A tryptophan set in a strand, with a leucine and a valine on nearby strands, was the most distinctive residue of this site on a bacterial 8-oxo-dGTP diphosphatase. The binder was a nanobody.

The target sequence was: MKKTVQVVGAVIENEHGEILCALRSNAMSLPNLWEFPGGKIEDGEKPEETLCREIHEELGCDIEVAQMVEDTTYDYGNIIVNLRTYLAKIVRGEPDAAEHAALVWIPRVSLKSLIWAPADIPAVEILSAERTETA

The starting nanobody was: QVQLVETGGGSVQAGDSLTLSCAASERIFGHYIVGWYRQVPGKEREPVAALLVSADVTNYADSVEGRFTISRDNAKNTMYLRMSSLKPEDTAVYYCAAISSRPTLGSFTYWGQGTQVTVSS

Computed backbone of the complex, before any changes:
């Protein structure tokens, strides 16, 4: 029986509507693939609590978490990942690539031009397809 | 305004090699990401290879890893895609693209016109 890991990712948006994308380092599993930064939910944590903790630890900044973007389950073969992604904004500090190989701000229309970790792809498709239409 | 022009496409046999070039009208090495993309008729355009300029890091789609190599020549303002061990499945129109970001102007993506690569079995 494969284990399923519960993971959250932050879709951090800046004032220009760009999304913070993180490049996984060569030291990580799935190296050199783009992801939404986040981490595994610990026992007793709500998803929002996990996101705030992980973003502070990984990027050195504080976020406010908003609505969910996507809830994805992906089978990597040896493990199943359930990834829930949430919109977020930075409320304090500036993101630092201390653990990732790079951080880049990317507009929604260009997200699909990156090569993503498989579990992140459904959220990427939703975000890149979202357009503001007003009558 | 950045203009991108792809060259080097053509018809080859399976197993052959081919190198595509992307010449830019302006410096592209201050842009976030530059890369190669391909489109098969009836399908969406897909990324093939990309280079994050600031970190000089490359990544590749699974289908081409080990066979294709992205590179650049800053002096010539040109990016390359070296394709080896070509397969009929690699037949597509290949595009180069550059994603640019400016702190006060937002971000833009520039696309080339495309070059056809046809691989016969």
């Amino acid at each position: 029986m494969k284990k399923t890991v519960q993971v959250v990712g932050a879709v951090i948006e800046n004032e220009h509507g760009e999304i913070l994308c993180a490049l996984r380092s060569n030291a990580m599993s799935l190296p050199n693939l783009w992801e939404f930064p986040g981490g595994k939910i610990e026992d007793g944590e709500k998803p929002e609590e996990t996101l705030c903790r992980e973003i502070h630890e990984e990027l050195g900044c504080d976020i406010e978490v908003a609505q969910m973007v996507e809830d994805t389950t992906y089978d990597y073969g040896n493990i199943i990942v359930n990834l829930r992604t949430y919109l977020a904004k930075i409320v304090r500090g500036e993101p630092d690539a201390a653990e990732h190989a790079a951080l880049v701000w990317i507009p929604r229309v260009s997200l699909k031009s990156l090569i993503w970790a498989p579990a992140d792809i459904p959220a990427v498709e939703i975000l890149s397809a979202e357009r503001t239409e007003t009558a | 305004q950045v203009q991108l022009v792809e060259t080097g496409g053509g018809s080859v046999q399976a197993g052959d090699s081919l190198t595509l070039s992307c010449a830019a009208s302006e410096r592209i090495f201050g842009h976030y990401i530059v890369g190669w993309y391909r489109q098969v008729p009836g399908k969406e355009r897909e990324p093939v290879a990309a280079l994050l300029v600031s970190a000089d890091v490359t990544n590749y789609a699974d289908s081409v890893e080990g066979r294709f190599t992205i590179s650049r020549d800053n002096a010539k303002n040109t990016m390359y895609l070296r394709m080896s061990s070509l397969k009929p499945e690699d037949t597509a129109v290949y595009y180069c693209a550059a994603i640019s970001s400016r702190p006060t102007l937002g971000s833009f993506t520039y696309w080339g016109q495309g070059t056809q690569v046809t691989v016969s079995s």

Nothing was measured in a lab, and both the structures and the effects of the edits were computed. Numbering runs sequentially along each chain, not by an antibody scheme.

At the start, the nanobody's Leu52 rested on that tryptophan, Trp34, while its Val57 and Tyr32 met the target's Leu23 and Val104, respectively. Framework residues Tyr37, Glu44 and Pro47 held the target's Lys112 to Ile115 stretch, and CDR3 reached the target's His16, Glu18 and Ser110. Each variant was built on the best design so far, the template.

The first variant combined Val57Ile and Ser101Ala. The valine lay against the target's Leu23 and Asn32, and the serine grazed its Glu18. In silico, the pair made no real difference to affinity, and the template stayed. Ile57 kept only the Leu23 contact, and elsewhere the binder traded a hydrogen bond to target Glu18 for packing on target Ser113, perhaps an even exchange.

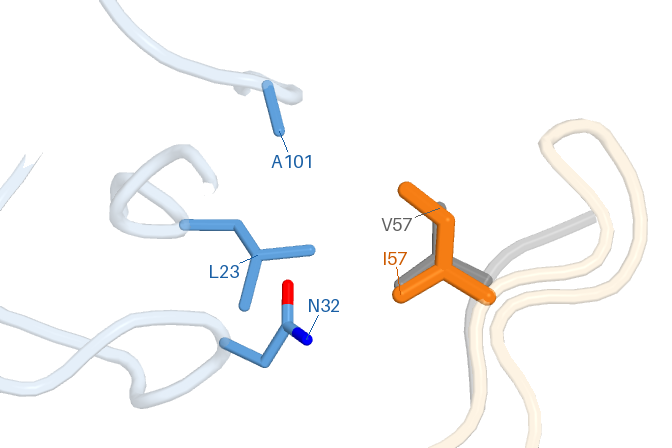
Val57Ile is shown with the old side chain in gray, the new one in orange, and target residues Leu23, Asn32 and Ala101 in blue. Only one of the repeated predictions is pictured each time, with dashes for its possible hydrogen bonds; the description keeps to bonds found in a majority of the models.

Thr104Gly removed a CDR3 side chain that had no lasting contact with the target. Introducing it was predicted to raise binding, and this became the template. The glycine made no steady contact either, though binder Ser101 now met target Val104 and binder Ser107 left target Pro107. The contacts hardly explained the gain, but glycine may have let the loop settle more comfortably.

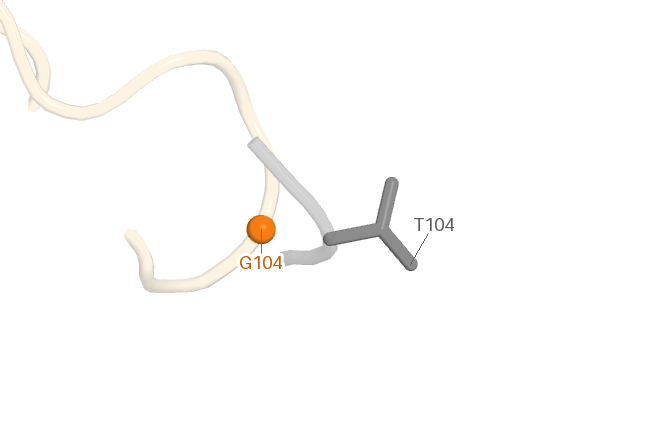
Thr104Gly is shown with no target residue near enough to draw.

Leu52Val shortened the CDR2 residue on target Trp34, and Leu105Gly removed a CDR3 side chain with no steady partner. What this variant did to predicted binding was improve it greatly, and both edits were carried forward. Val52 touched the target's Leu23 as well as Trp34, binder Ala55 reached target Ala101, and the backbone of binder Gly106 hydrogen-bonded to target Glu18. Less bulk probably let both loops sit closer, though the credit could not be divided.

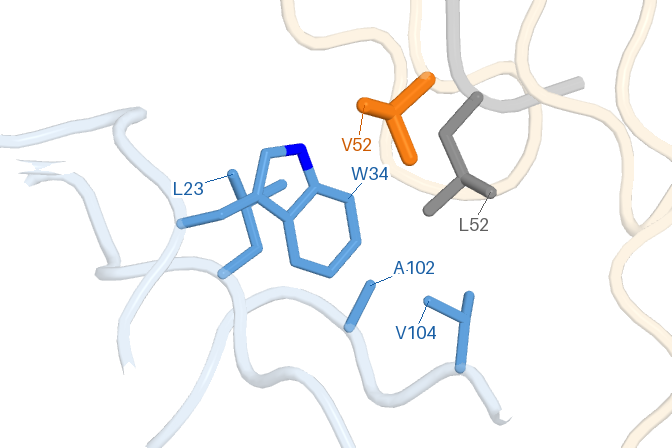
Leu52Val is shown among the target's Leu23, Trp34, Ala102 and Val104.

Tyr32Phe, Val57Ile and Thr109Phe came together. In this template the tyrosine had no steady contact, the valine lay on target Leu23 and Asn32, and the threonine only brushed target Ser110. The computed verdict was improved binding, and all three entered the template. Phe32 packed against the target's Trp34 and Val104, Phe109 covered its Ser110 and Ser113, and Ile57 kept the valine's partners. The new aromatic packing was a plausible cause, but neither phenylalanine was tested alone.

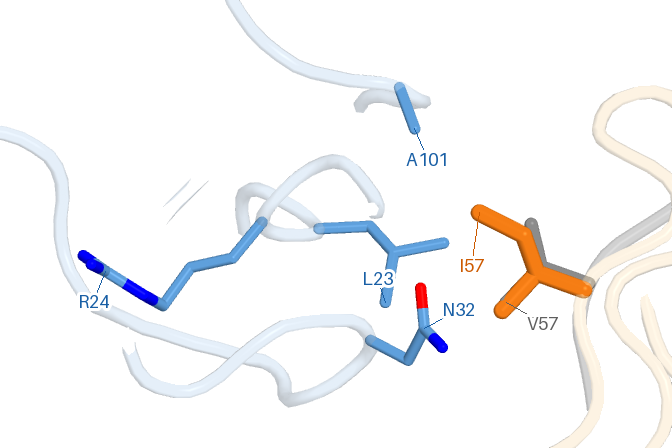
Val57Ile is shown beside the target's Leu23, Arg24, Asn32 and Ala101.

Gly106Leu added a side chain where the binder's backbone bonded to target Glu18. In the model this made for an essentially unchanged binder, and it was not kept. The leucine reached target His16 and preserved the hydrogen bond, suggesting that the backbone mattered more here than extra packing.

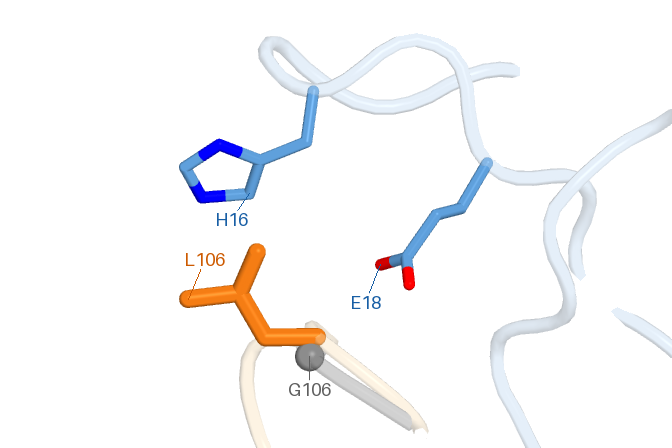
Gly106Leu is shown with the target's His16 and Glu18.

Ile33Tyr replaced a CDR1 residue that now leaned on target Trp34. In silico, it lowered affinity and was dropped. The tyrosine lay against target Leu114 instead, presumably because its long ring could not fit where the compact isoleucine had met the tryptophan.

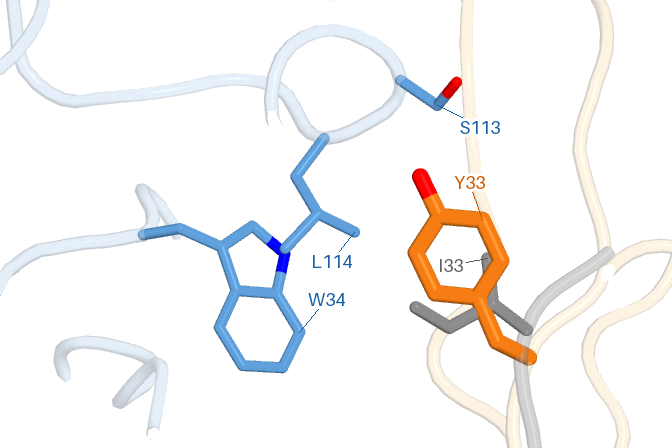
Ile33Tyr is shown with the target's Trp34, Ser113 and Leu114.

Val34Leu, at a binder position with no steady contact, was paired with Gly106Leu at the backbone link to target Glu18. Introducing them was predicted to leave binding about as it was, so the template stood. Leu34 found no partner, and Leu106 behaved as before. Binder Phe32 lost its packing while binder Ile33 and Ser101 picked up target Val104, which may have compensated.

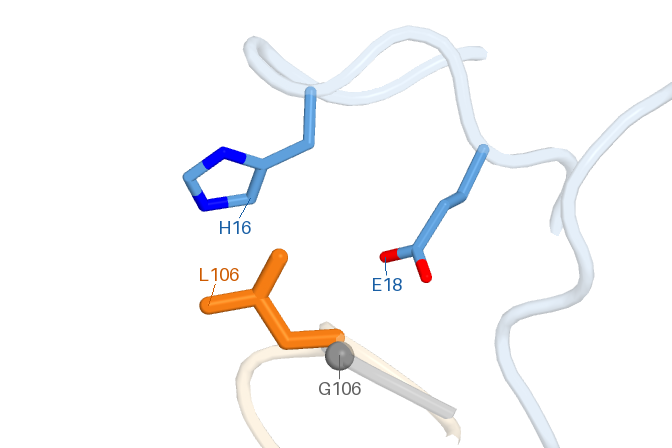
Gly106Leu is shown in this variant beside target residues His16 and Glu18.

Arg102Val, Gly105Pro and Gly106Ser recast CDR3. The arginine had grazed target Trp105, Gly105 had brushed the target's Asn14, Glu18 and Trp105, and Gly106 had bonded to that glutamate. The effect on modelled binding was to reduce it sharply, and the edits were discarded. Pro105 met target His16, and the backbone bonds from binder positions 106 and 107 to Glu18 gave way to a bond from Gly104. The loop had apparently shifted, possibly because proline restricts the backbone.

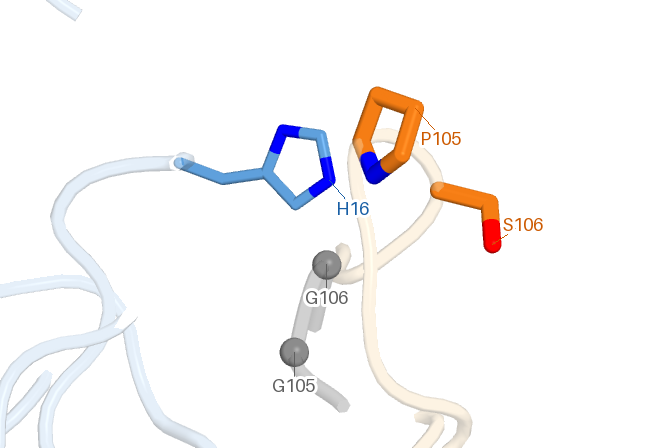
Gly105Pro and Gly106Ser are shown near target His16, with the old binder laid onto the new pose.

Ile57Leu, Ser107Ile and Phe109Val followed. Ile57 had rested on target Leu23 and Asn32, Ser107 had hydrogen-bonded to target Glu18 and the backbone of target Trp105, and Phe109 had covered target Ser110 and Ser113. The predicted verdict was greatly reduced binding, and the template stayed. The variant could not be placed reliably, leaving no contacts to read, though losing the serine hydroxyl was a reasonable suspect.

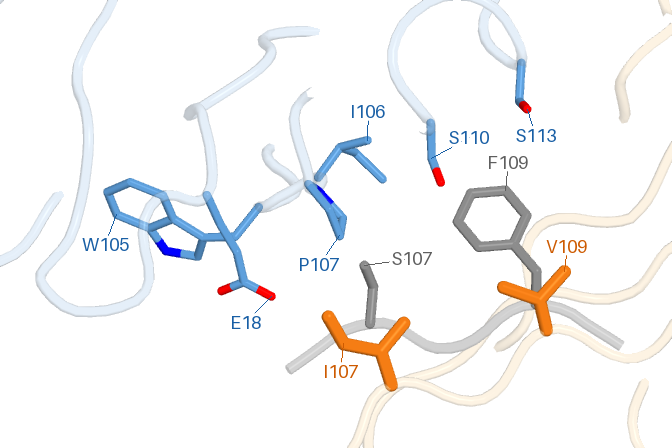
Ser107Ile and Phe109Val are laid onto the earlier design's pose, near the target's Glu18, Trp105, Ser110 and Ser113.

Ala55Pro altered the CDR2 residue touching target Ala101. It made for a worse binder in the prediction and was set aside. The proline kept that contact, but binder Phe32 came off target Trp34 and Val104. Since a similar loss had been harmless earlier, strain in the CDR2 turn may also have contributed.

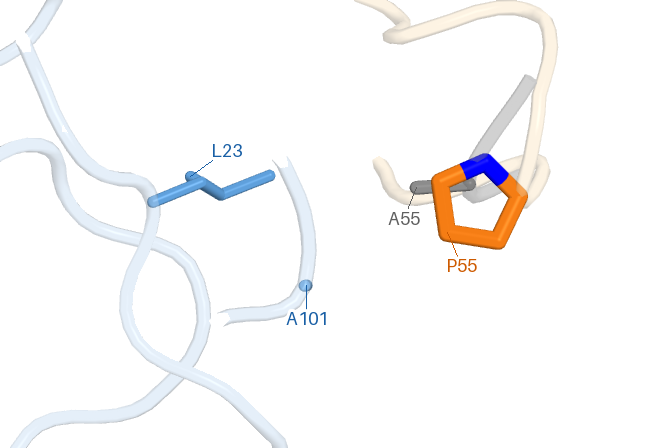
Ala55Pro is shown with the target's Leu23 and Ala101.

Val52Ala trimmed the residue on target Leu23 and Trp34, while Ser107Arg replaced the serine bonded to target Glu18 and Trp105. In silico, affinity fell steeply, and neither edit was kept. No trustworthy pose emerged. Alanine might have underfilled the hydrophobic patch, and arginine might have been too long for the serine's place.

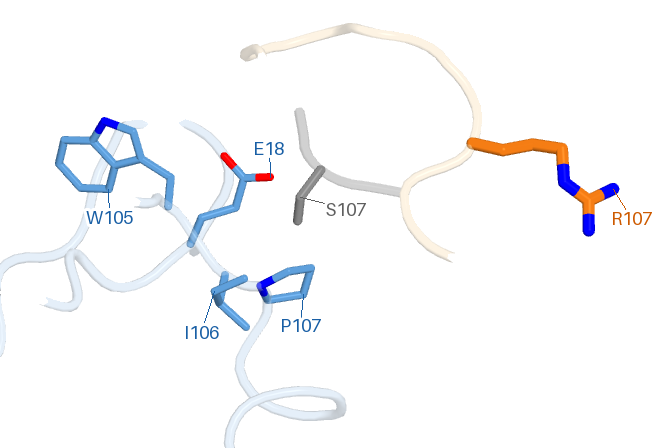
Ser107Arg is laid onto the earlier design's pose, beside the target's Glu18, Trp105, Ile106 and Pro107.

Val52Trp and Ser107Tyr put aromatics at those same two positions, along with Gly104Asp, where the glycine skimmed target Asn14 and Trp105. Introducing the three was predicted to lower binding severely, and the template held. Trp52 reached the target's Leu23, Ala102 and Val104 but missed Trp34, and Tyr107 turned to the target's Ile106, Pro107 and Ser110. Asp104 had no steady partner, and the backbone bonds to target Glu18 vanished. The large rings seemed to have won new contacts at the expense of better ones.

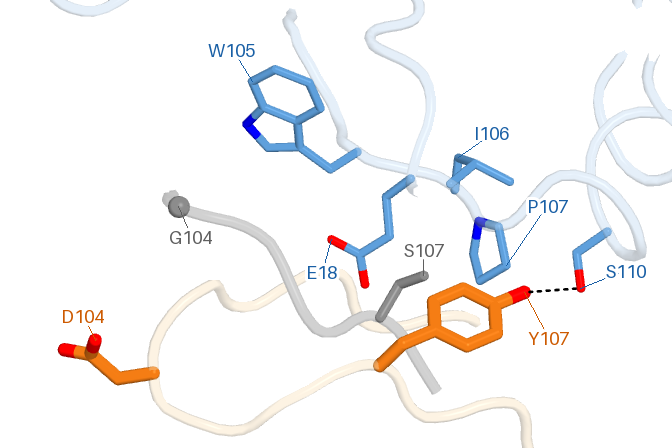
Ser107Tyr and Gly104Asp are shown with the target's Glu18, Trp105, Ile106, Pro107 and Ser110.

Ile57Ser, at the contact with target Leu23 and Asn32, was combined with Gly104Asp, beside target Asn14 and Trp105. What this did to computed binding was reduce it, so it was not adopted. Ser57 hydrogen-bonded to Asn32 but gave up Leu23, while Asp104 kept the glycine's faint contacts. Lost hydrophobic packing could have been responsible, as could an acid in the loop that approached target Glu18.

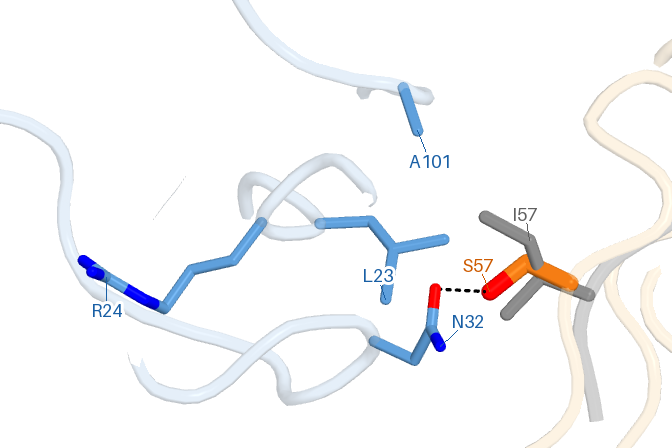
Ile57Ser is shown with the target's Leu23, Arg24, Asn32 and Ala101.

Another variant carried Asn59Trp, Gly104Leu and Phe109Ser. Asn59 had bonded to the backbone of target Asn32 and touched target Ile115, Gly104 had grazed target Asn14 and Trp105, and Phe109 had lain over target Ser110 and Ser113. The model's verdict was much weaker binding, and the edits were dropped. With no dependable pose, I could only guess at crowding from the larger residues or the loss of the phenyl ring.

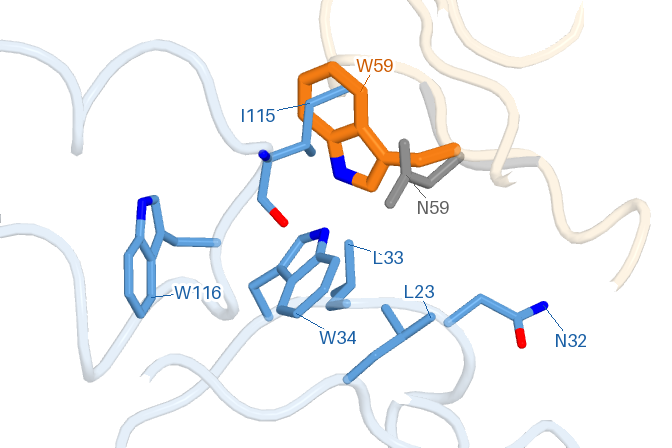
Asn59Trp is laid onto the earlier design's pose, among target residues including Asn32, Trp34 and Ile115.

Gly105Tyr and Gly106Lys replaced the glycines facing target Glu18, and Phe109His changed the ring on target Ser110 and Ser113. Together they made for a far worse predicted binder, leaving the template unchanged. His109 hydrogen-bonded to both serines, but Tyr105 and Lys106 merely brushed Glu18, and the backbone bond from position 106 was gone. Since leucine had been tolerated at 106, bulk at 105 seemed a likelier problem than bulk there.

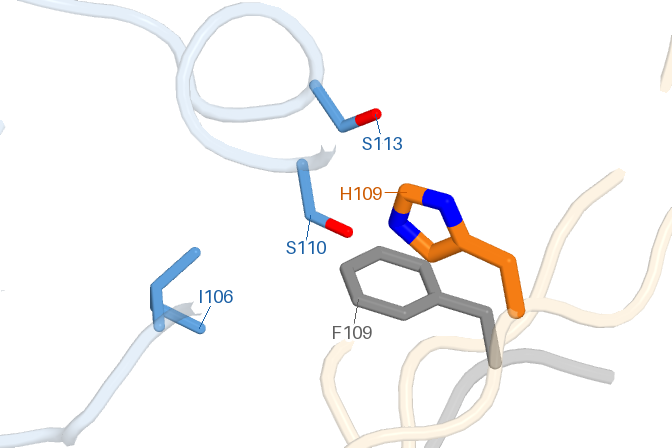
Phe109His is shown with the target's Ile106, Ser110 and Ser113.

Ala55Tyr, Ile57Thr and Pro103Gly changed the alanine on target Ala101, the isoleucine on target Leu23 and Asn32, and a proline with no steady contact. In silico, they lowered affinity greatly and were not kept. Tyr55 spread over the target's Ala97, Ala101 and Ala102 and bonded to its Leu103 backbone. However, Thr57 scarcely reached target Leu23 and binder Val52 lost it, suggesting that CDR2 had been pulled off the hydrophobic patch.

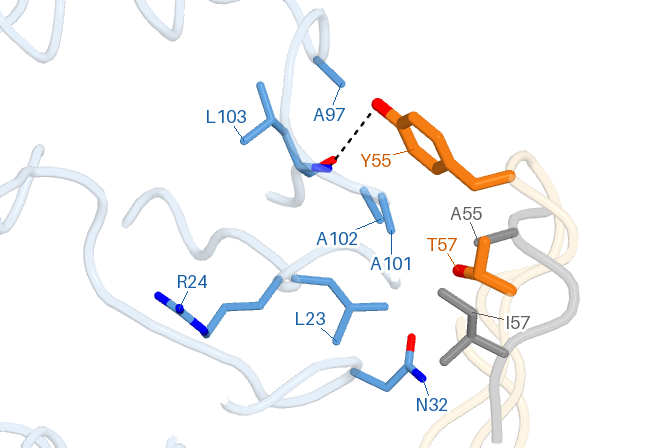
Ala55Tyr and Ile57Thr are shown with target residues including Leu23, Ala97, Ala101, Ala102 and Leu103.

The best design was therefore the fourth variant, carrying Tyr32Phe, Leu52Val, Val57Ile, Thr104Gly, Leu105Gly and Thr109Phe. Its interface was modelled with confidence, and it was predicted to bind far better than the start.

Its sequence was: QVQLVETGGGSVQAGDSLTLSCAASERIFGHFIVGWYRQVPGKEREPVAALVVSADITNYADSVEGRFTISRDNAKNTMYLRMSSLKPEDTAVYYCAAISSRPGGGSFFYWGQGTQVTVSS

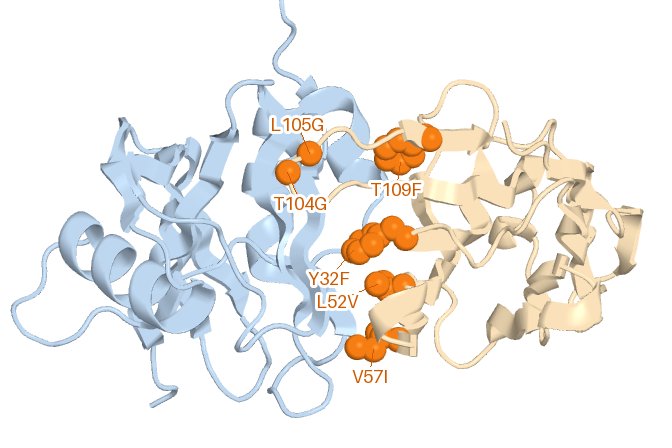
The whole final complex is shown with the target in pale blue, the binder in pale orange, and side chains that differ from the start as orange spheres.

On this target, the predictions favored moderately sized hydrophobic residues over the Leu23, Trp34 and Val104 patch: the binder's Val52, Ile33, Phe32, and isoleucine or valine at 57, with alanine at 55 alongside. In CDR3 they favored glycines at 104 and 105, a backbone at 106 and 107 able to bond to target Glu18, serine at 107 against the backbone of target Trp105, and phenylalanine at 109 over the target's helical serines. The binder's Asn59 and its framework contacts, including the salt bridge from Glu44 to target Lys112, completed the interface, though those framework residues were never varied.

The predictions went against tyrosine at 33 and proline at 55, each tested alone. Less certainly, because the edits came in groups, they went against replacing Ser107 or Phe109, very small or very large residues at 52, polar ones at 57, and restoring side chains at 104 or 105. Extra contacts were not favored when they came at the cost of the hydrophobic packing or the backbone bonds to target Glu18.